The target was the acyl carrier protein of Algoriphagus.

Target sequence: MDDTVQTTKEKILETIIGILKKQKRFKDFEITGKTHLDRDLKMNAVEIAKFARGMEVSFGIQITSNTMVFLRDMESLVFYIDTQIFKKITQV

Starting nanobody, numbered sequentially along its chain: QVQLQESGGGLVQAGGSLRLSCTASGRSISDFTMGWFRQAPGKDREFVAAIDRSGSRTDNAGSVKGRFTISRDNAKNTVYLQMNSLKPEDTAVYYCAALEVRIGGGLSYTVYWGQGTQVTVSS

Computed backbone of the complex, before any changes:
Amino acid sequence: MDDTVQTTKEKILETIIGILKKQKRFKDFEITGKTHLDRDLKMNAVEIAKFARGMEVSFGIQITSNTMVFLRDMESLVFYIDTQIFKKITQV
Amino acid sequence: QVQLQESGGGLVQAGGSLRLSCTASGRSISDFTMGWFRQAPGKDREFVAAIDRSGSRTDNAGSVKGRFTISRDNAKNTVYLQMNSLKPEDTAVYYCAALEVRIGGGLSYTVYWGQGTQVTVSS
């Protein structure tokens, strides 16, 4: 059953864009996998913290305080989320 | 469902090299972030490396950074781990893994594991 053809990447990307767009400033932005959090969105510390908290809740992961993750594009965040999930699995 | 099978393990002297392969069947690996894990005797399974779906982004554990390279060939449905400058502490069973994240009715994760391939590095 795969006629709702969204890859895992696309589903994660849609989710993180949705989380970001809960903040009014970003609601009408054109955001893609190539959009950068710092360069393109110019997010401030409060906006970054809200975004990170939303992602932690949605994905059940902890986001490190390393802000370099949030200075990269949305696709890099998708990969970061995937790798955090992988690493979490081995902590049983 | 996806089935993963590792190969290429064996015995090698310290300083040597091996290339592990992981071939998938049932589904295309292009759907998955792929990873390698390892488990040494008496230790927990640990993360070694991951590669995103296109192959453009990789992440390596600090202990193998600069020595191990993960790569993928989606056309052959295969992921690789090139291991150089091997050390006795790299001795472990190496597992290939595919991560599927499902969103819909709540978030869930499925990890598909291979059976493992033994790597033994002698001094």

All structures and binding effects described here were computed, not measured.

The first variant made the substitutions I51Q, D52T and A98I in the binder. In CDR2, D52 had rested against target F79 and I51 had grazed it, while A98 in CDR3 had grazed target F86. The result was a large loss of predicted affinity. No reliable complex emerged, so the damage could not be assigned to any one change. The starting design remained the reference, the best design so far.

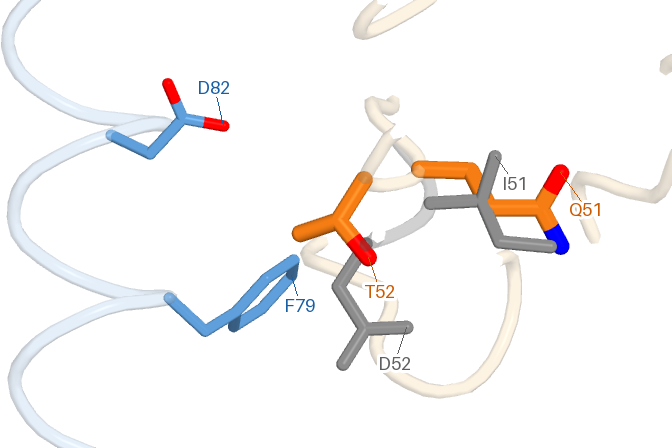
Binder D52T and I51Q beside target F79 and D82, with old side chains gray, new ones orange and target residues blue. Only one of the repeated predictions is pictured each time, with dashes for its possible hydrogen bonds; the description keeps to bonds found in a majority of the models.

The next variant combined R53Y, R102N and L107F. Binder R53 had lain against target K9 and formed a salt bridge with target D82, R102 had no lasting partner, and L107 had touched target F59. In the calculations, the combination appeared to boost binding, and it became the reference.

Y53 kept the K9 contact without the salt bridge, and N102 stayed free. F107 reached target I85 as well as F59, suggesting that the ring covered this hydrophobic patch more fully. Binder F47 and I103 gained contacts with target F86 and T15, respectively, while binder Y109 lost its hydrogen bond to the F59 backbone.

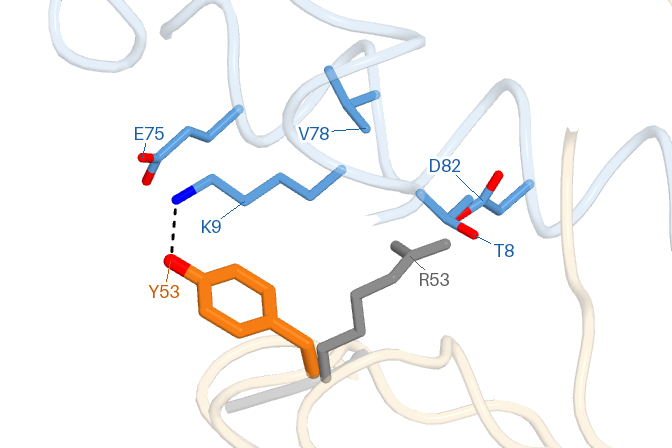
Binder R53Y among target T8, K9, E75, V78 and D82.

D52N replaced the binder carboxylate beside target F79 with an amide. All told, this variant was predicted to bind far more weakly. N52 still met F79, and only the contact of binder F47 with target F86 disappeared, which hardly explained so large a change. Because the two side chains are nearly alike in shape, the negative charge may have mattered.

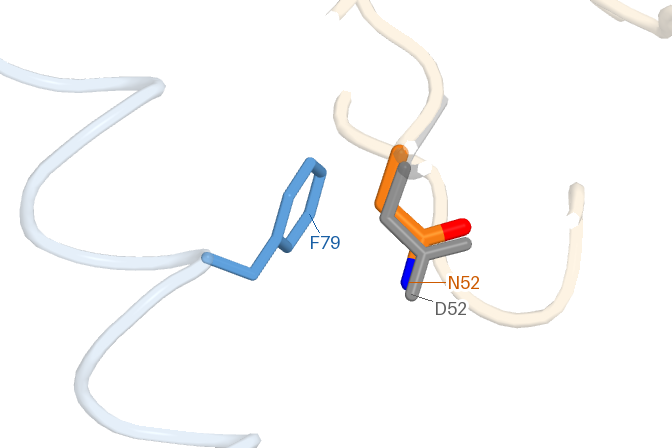
Binder D52N beside target F79.

T58Y, E100Y and V101D came together. Binder T58 and E100 had only brushed target F79 and T8, respectively, whereas V101 had packed against target T8 and I12. The computed verdict was strongly detrimental, and the binder could not be placed with confidence. A carboxylate beside hydrophobic I12 was a plausible cause, although either new tyrosine could have contributed.

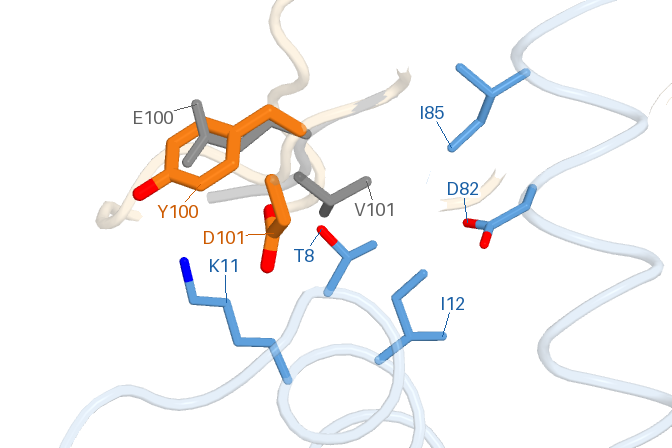
Binder V101D and E100Y, laid onto the reference pose, near target T8, K11, I12, D82 and I85.

Y53L exchanged the binder ring lying against target K9 for a branched aliphatic group. Predicted affinity fell steeply, and no dependable binding geometry was found. Since both arginine and tyrosine had been accommodated here, the position seemed to need a long side chain with a polar end.

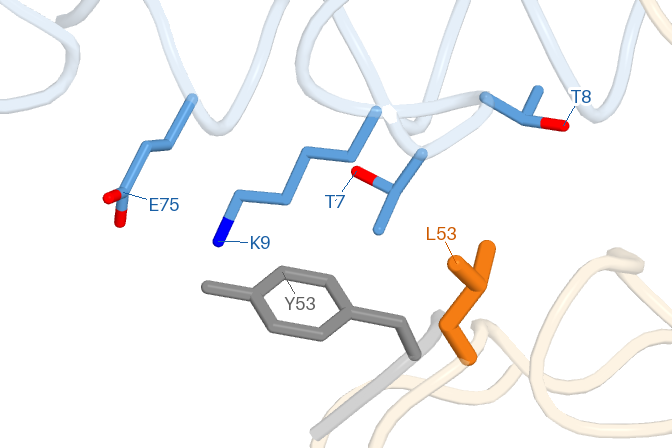
Binder Y53L near target T7, T8, K9 and E75.

F107L and V111A altered two CDR3 residues, the first touching target F59 and I85 and the second target I89. As modelled, the pair appeared to compromise binding severely. L107 held F59 but lost I85, while A111 still reached I89. A new backbone hydrogen bond from binder L99 to target T8 and a contact between binder W113 and target T90 did not compensate. Thinner hydrophobic coverage at either position was a likely explanation.

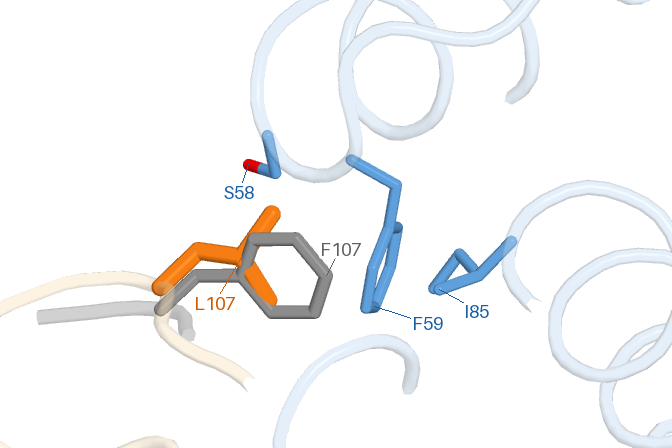
Binder F107L beside target S58, F59 and I85.

Another variant paired D59Y with G104D. Binder D59 had touched target F79 and T83 and formed a salt bridge with target K87, while G104 had made no persistent contact. On balance, the variant was expected to bind more strongly, and both substitutions passed into the reference.

Y59 lay against F79, T83 and K87, and D104 formed a salt bridge with target K11. A lysine offers a hydrocarbon stem as well as a charge, so the ring may have been a good replacement for the old ion pair. The shares of the two substitutions could not be separated.

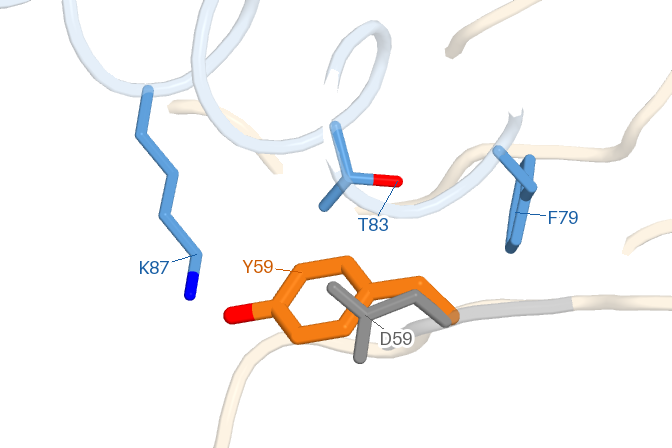
Binder D59Y beside target F79, T83 and K87.

Y59P then changed the binder tyrosine that spanned target F79, T83 and K87. The prediction judged it highly detrimental. Proline retained only F79. Binder F47 and A50 also lost target F86, and binder R57 lost its packing against target E75, despite new backbone hydrogen bonds from CDR3 to target T8 and K11. Proline probably lacked the necessary reach and may also have distorted the strand.

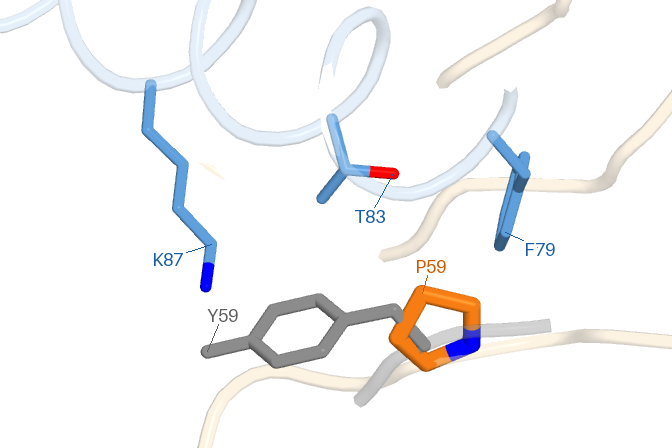
Binder Y59P with target F79, T83 and K87.

I103W, D104E and F107W all fell within CDR3. Binder I103 had touched target K11, D104 had paired with its charge, and F107 had met target S58, F59 and I85. This variant led to a large drop in predicted affinity.

W103 stayed against K11, but E104 lost the salt bridge. W107 kept F59 while trading S58 and I85 for target K11, I12 and T15. Some contacts formed elsewhere, yet packing on target F86 and K87 diminished. The bulkier rings may have shifted the binder's seating.

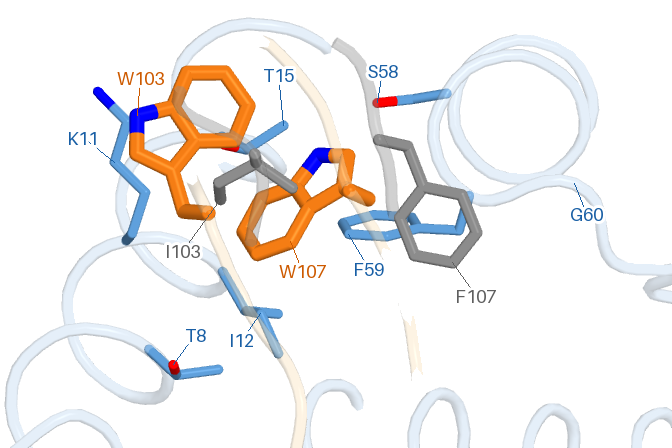
Binder F107W and I103W among target K11, I12, T15, S58 and F59.

G35I, Y53N and F107K followed. Binder G35 had skimmed target F86, and F107 had covered target S58, F59 and I85. In the current reference, binder Y53 touched target K9 and also hydrogen-bonded to target D82. By computation, the set appeared to impair binding greatly, leaving no trustworthy complex. Crowding near F86, shorter reach at position 53 and a charge on a hydrophobic patch were all possible causes.

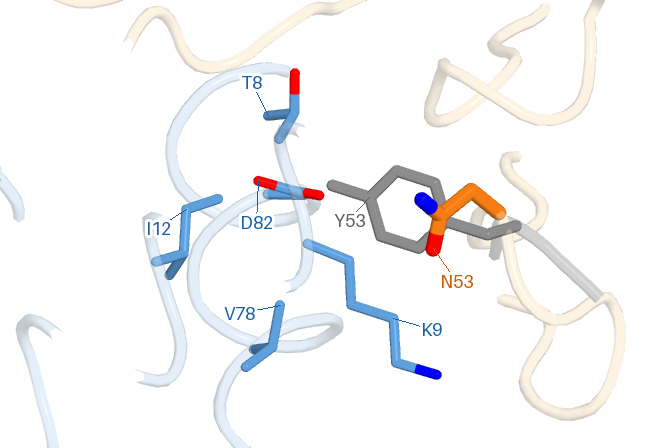
Binder Y53N, laid onto the reference pose, near target T8, K9, I12, V78 and D82.

I51S and D52E changed the binder residues that had, respectively, grazed and rested on target F79. Taken together, they were predicted to weaken binding. Both contacts survived, and E52 added a salt bridge with target K9. Binder Y59 also gained a hydrogen bond to target K87, and binder I103 reached target I12. These contacts did not explain the decline, which might have reflected the loss of isoleucine's packing within the nanobody.

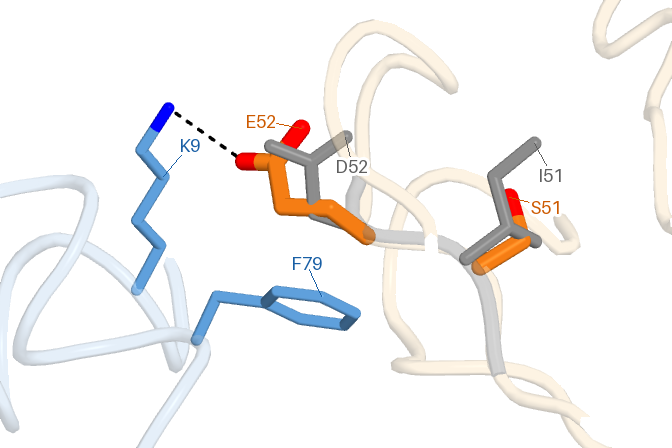
Binder D52E and I51S near target K9 and F79.

T33K replaced a CDR1 threonine that had nestled among target F79, D82 and F86 and hydrogen-bonded to D82. The modelled effect was severely detrimental, with no convincing placement of the binder. Although the nearby aspartate offered a complementary charge, lysine was probably too long for the space between the two rings.

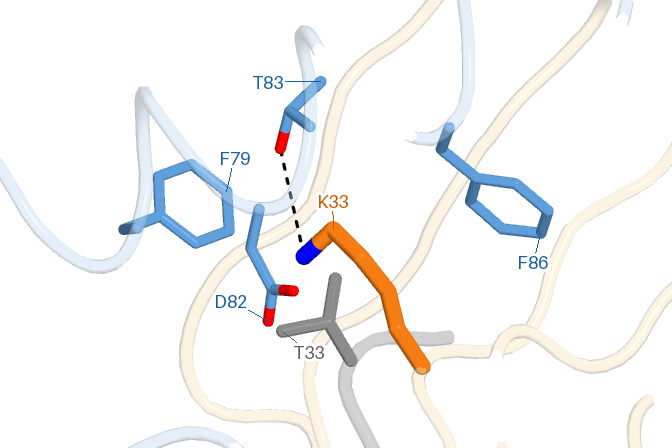
Binder T33K among target F79, D82, T83 and F86.

A50K, T58S and Y109W were made together. Binder A50 had sat against target F79 and F86, T58 had brushed F79, and Y109 had covered target I85 and I89. Overall, the variant was expected to bind much more weakly.

K50 added a salt bridge with target D82 and a hydrogen bond to target T83, while S58 and W109 kept their predecessors' partners. Alongside gains elsewhere, binder T33 lost F79, and binder R57 lost its salt bridge with target D73 and its packing on target E75. Making room for lysine may have displaced these neighbors, although its effect was not isolated.

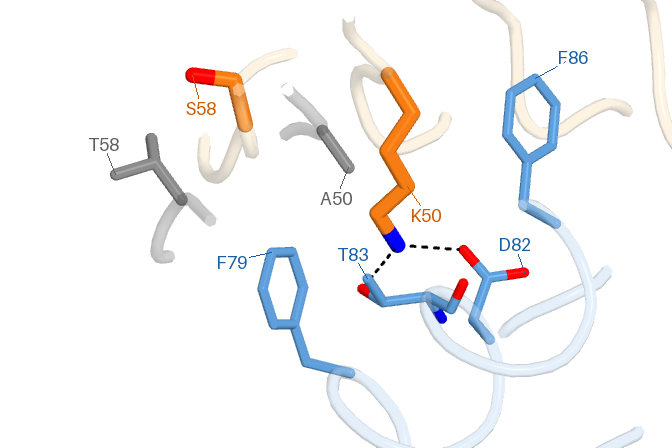
Binder A50K and T58S near target F79, D82, T83 and F86.

Y53R returned arginine to the binder position where tyrosine had touched target K9 and hydrogen-bonded to target D82. Predicted affinity rose, and this variant became the reference. R53 formed a salt bridge with D82 and lay against target T8, while binder D31 now packed on T8 and hydrogen-bonded to its backbone and side chain.

Charge pairing and the added CDR1 contacts probably accounted for the gain. The result also suggested that R53Y had earlier been carried along by its companion substitutions, although the surrounding sequence had since changed.

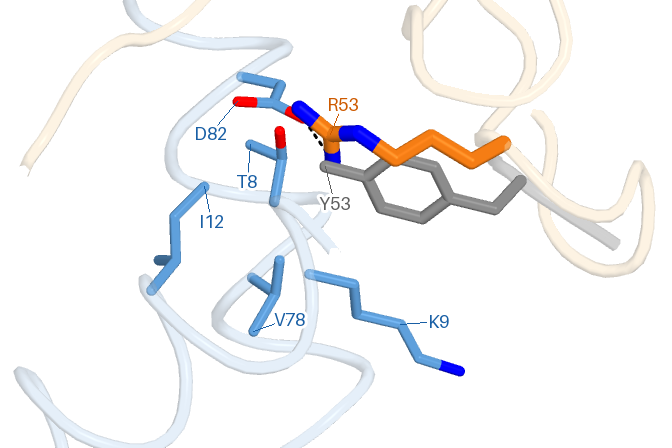
Binder Y53R among target T8, K9, I12, V78 and D82.

D52L, T58D and Y59T altered CDR2. Binder D52 had rested on target F79, T58 had grazed it, and Y59 had spanned target F79, T83 and K87, with a hydrogen bond to the lysine. In the model, these substitutions appeared to undermine binding badly. No reliable complex remained to inspect, but the outcome agreed with the earlier single substitutions at positions 52 and 59.

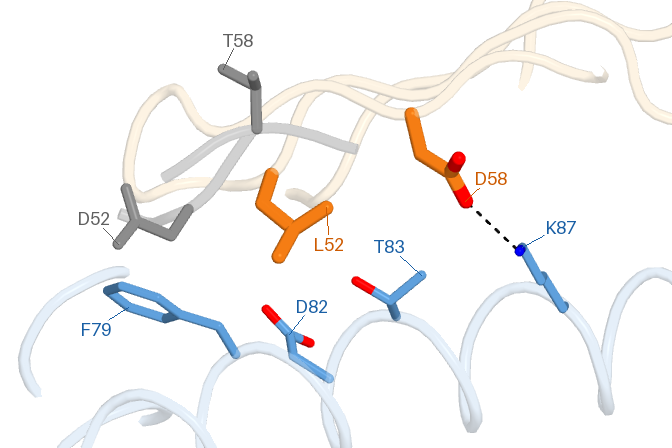
Binder D52L and T58D near target F79, D82, T83 and K87.

V111S put a hydroxyl group where the binder's valine had touched target I89. In sum, the variant was computed to bind far more weakly, and its position on the target was uncertain. Serine presumably offered too little hydrocarbon surface to the isoleucine, a reading also consistent with the variant containing V111A.

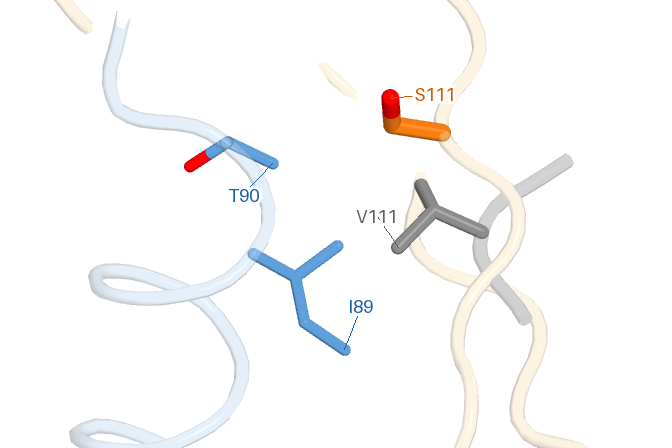
Binder V111S beside target I89 and T90.

V101T was paired with F107L. Binder V101 had met target T8 and I12, and F107 had met target F59 and I85. The predicted verdict was strongly detrimental. T101 kept its partners and added a backbone hydrogen bond to T8, but L107 again fell short of I85, and binder D31 lost its hold on T8. Both variants containing F107L had thus fared poorly, which implicated that substitution without isolating it.

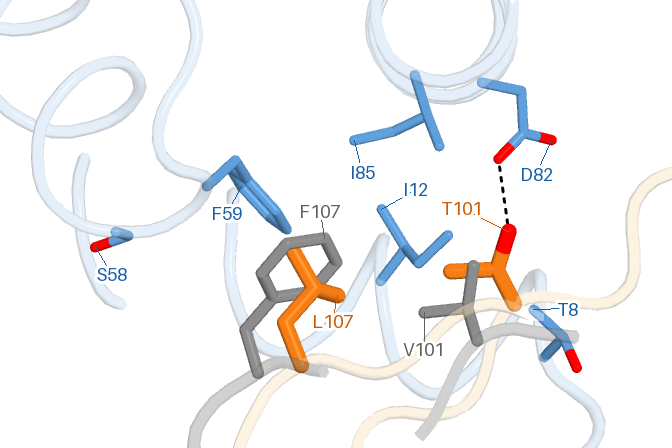
Binder V101T and F107L with target T8, I12, S58, F59, D82 and I85.

The best design overall was the reference established by Y53R. It differed from the start by D59Y, R102N, G104D and L107F, and it was predicted to bind far better, through a confidently modelled interface.

Final sequence: QVQLQESGGGLVQAGGSLRLSCTASGRSISDFTMGWFRQAPGKDREFVAAIDRSGSRTYNAGSVKGRFTISRDNAKNTVYLQMNSLKPEDTAVYYCAALEVNIDGGFSYTVYWGQGTQVTVSS

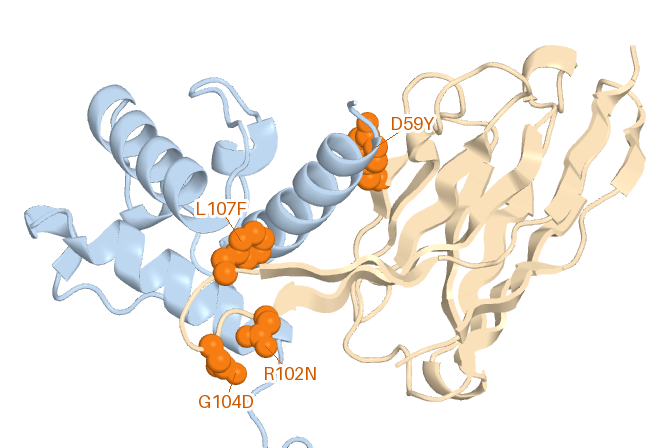
The whole final complex, with the target pale blue, the binder pale orange and side chains that differ from the start as orange spheres.

The predictions favored a binder that covered the target's helical face from F79 to T90 with closely fitted side chains. Small binder residues T33, A50 and A97 lay against target F86, together with the larger hydrophobic F37, F47 and L99. Binder Y59 spanned target F79, T83 and K87. In CDR3, phenylalanine at 107 bridged target F59 and I85, Y109 and V111 covered target I89, and the aliphatic V101 and I103 met the helix bearing target I12.

Around this surface, the predictions favored complementary charges: binder R53 for target D82, binder R57 for target D73 and E75, and binder D104 for target K11. Aspartate was also preferred at binder position 52, and binder D31 supplied hydrogen bonds to target T8. Single substitutions supported the choices at 33, 52, 53, 59 and 111, whereas the others rested on modelled contacts or combined changes.

The predictions disfavored lysine at 33, loss of the charge at 52, leucine at 53, proline at 59 and serine at 111. Less directly, they argued against lysine at 50, polar residues at 101, and leucine, tryptophan or lysine at 107. An added salt bridge or hydrogen bond was no assurance of better predicted binding, particularly when established packing was lost along the way.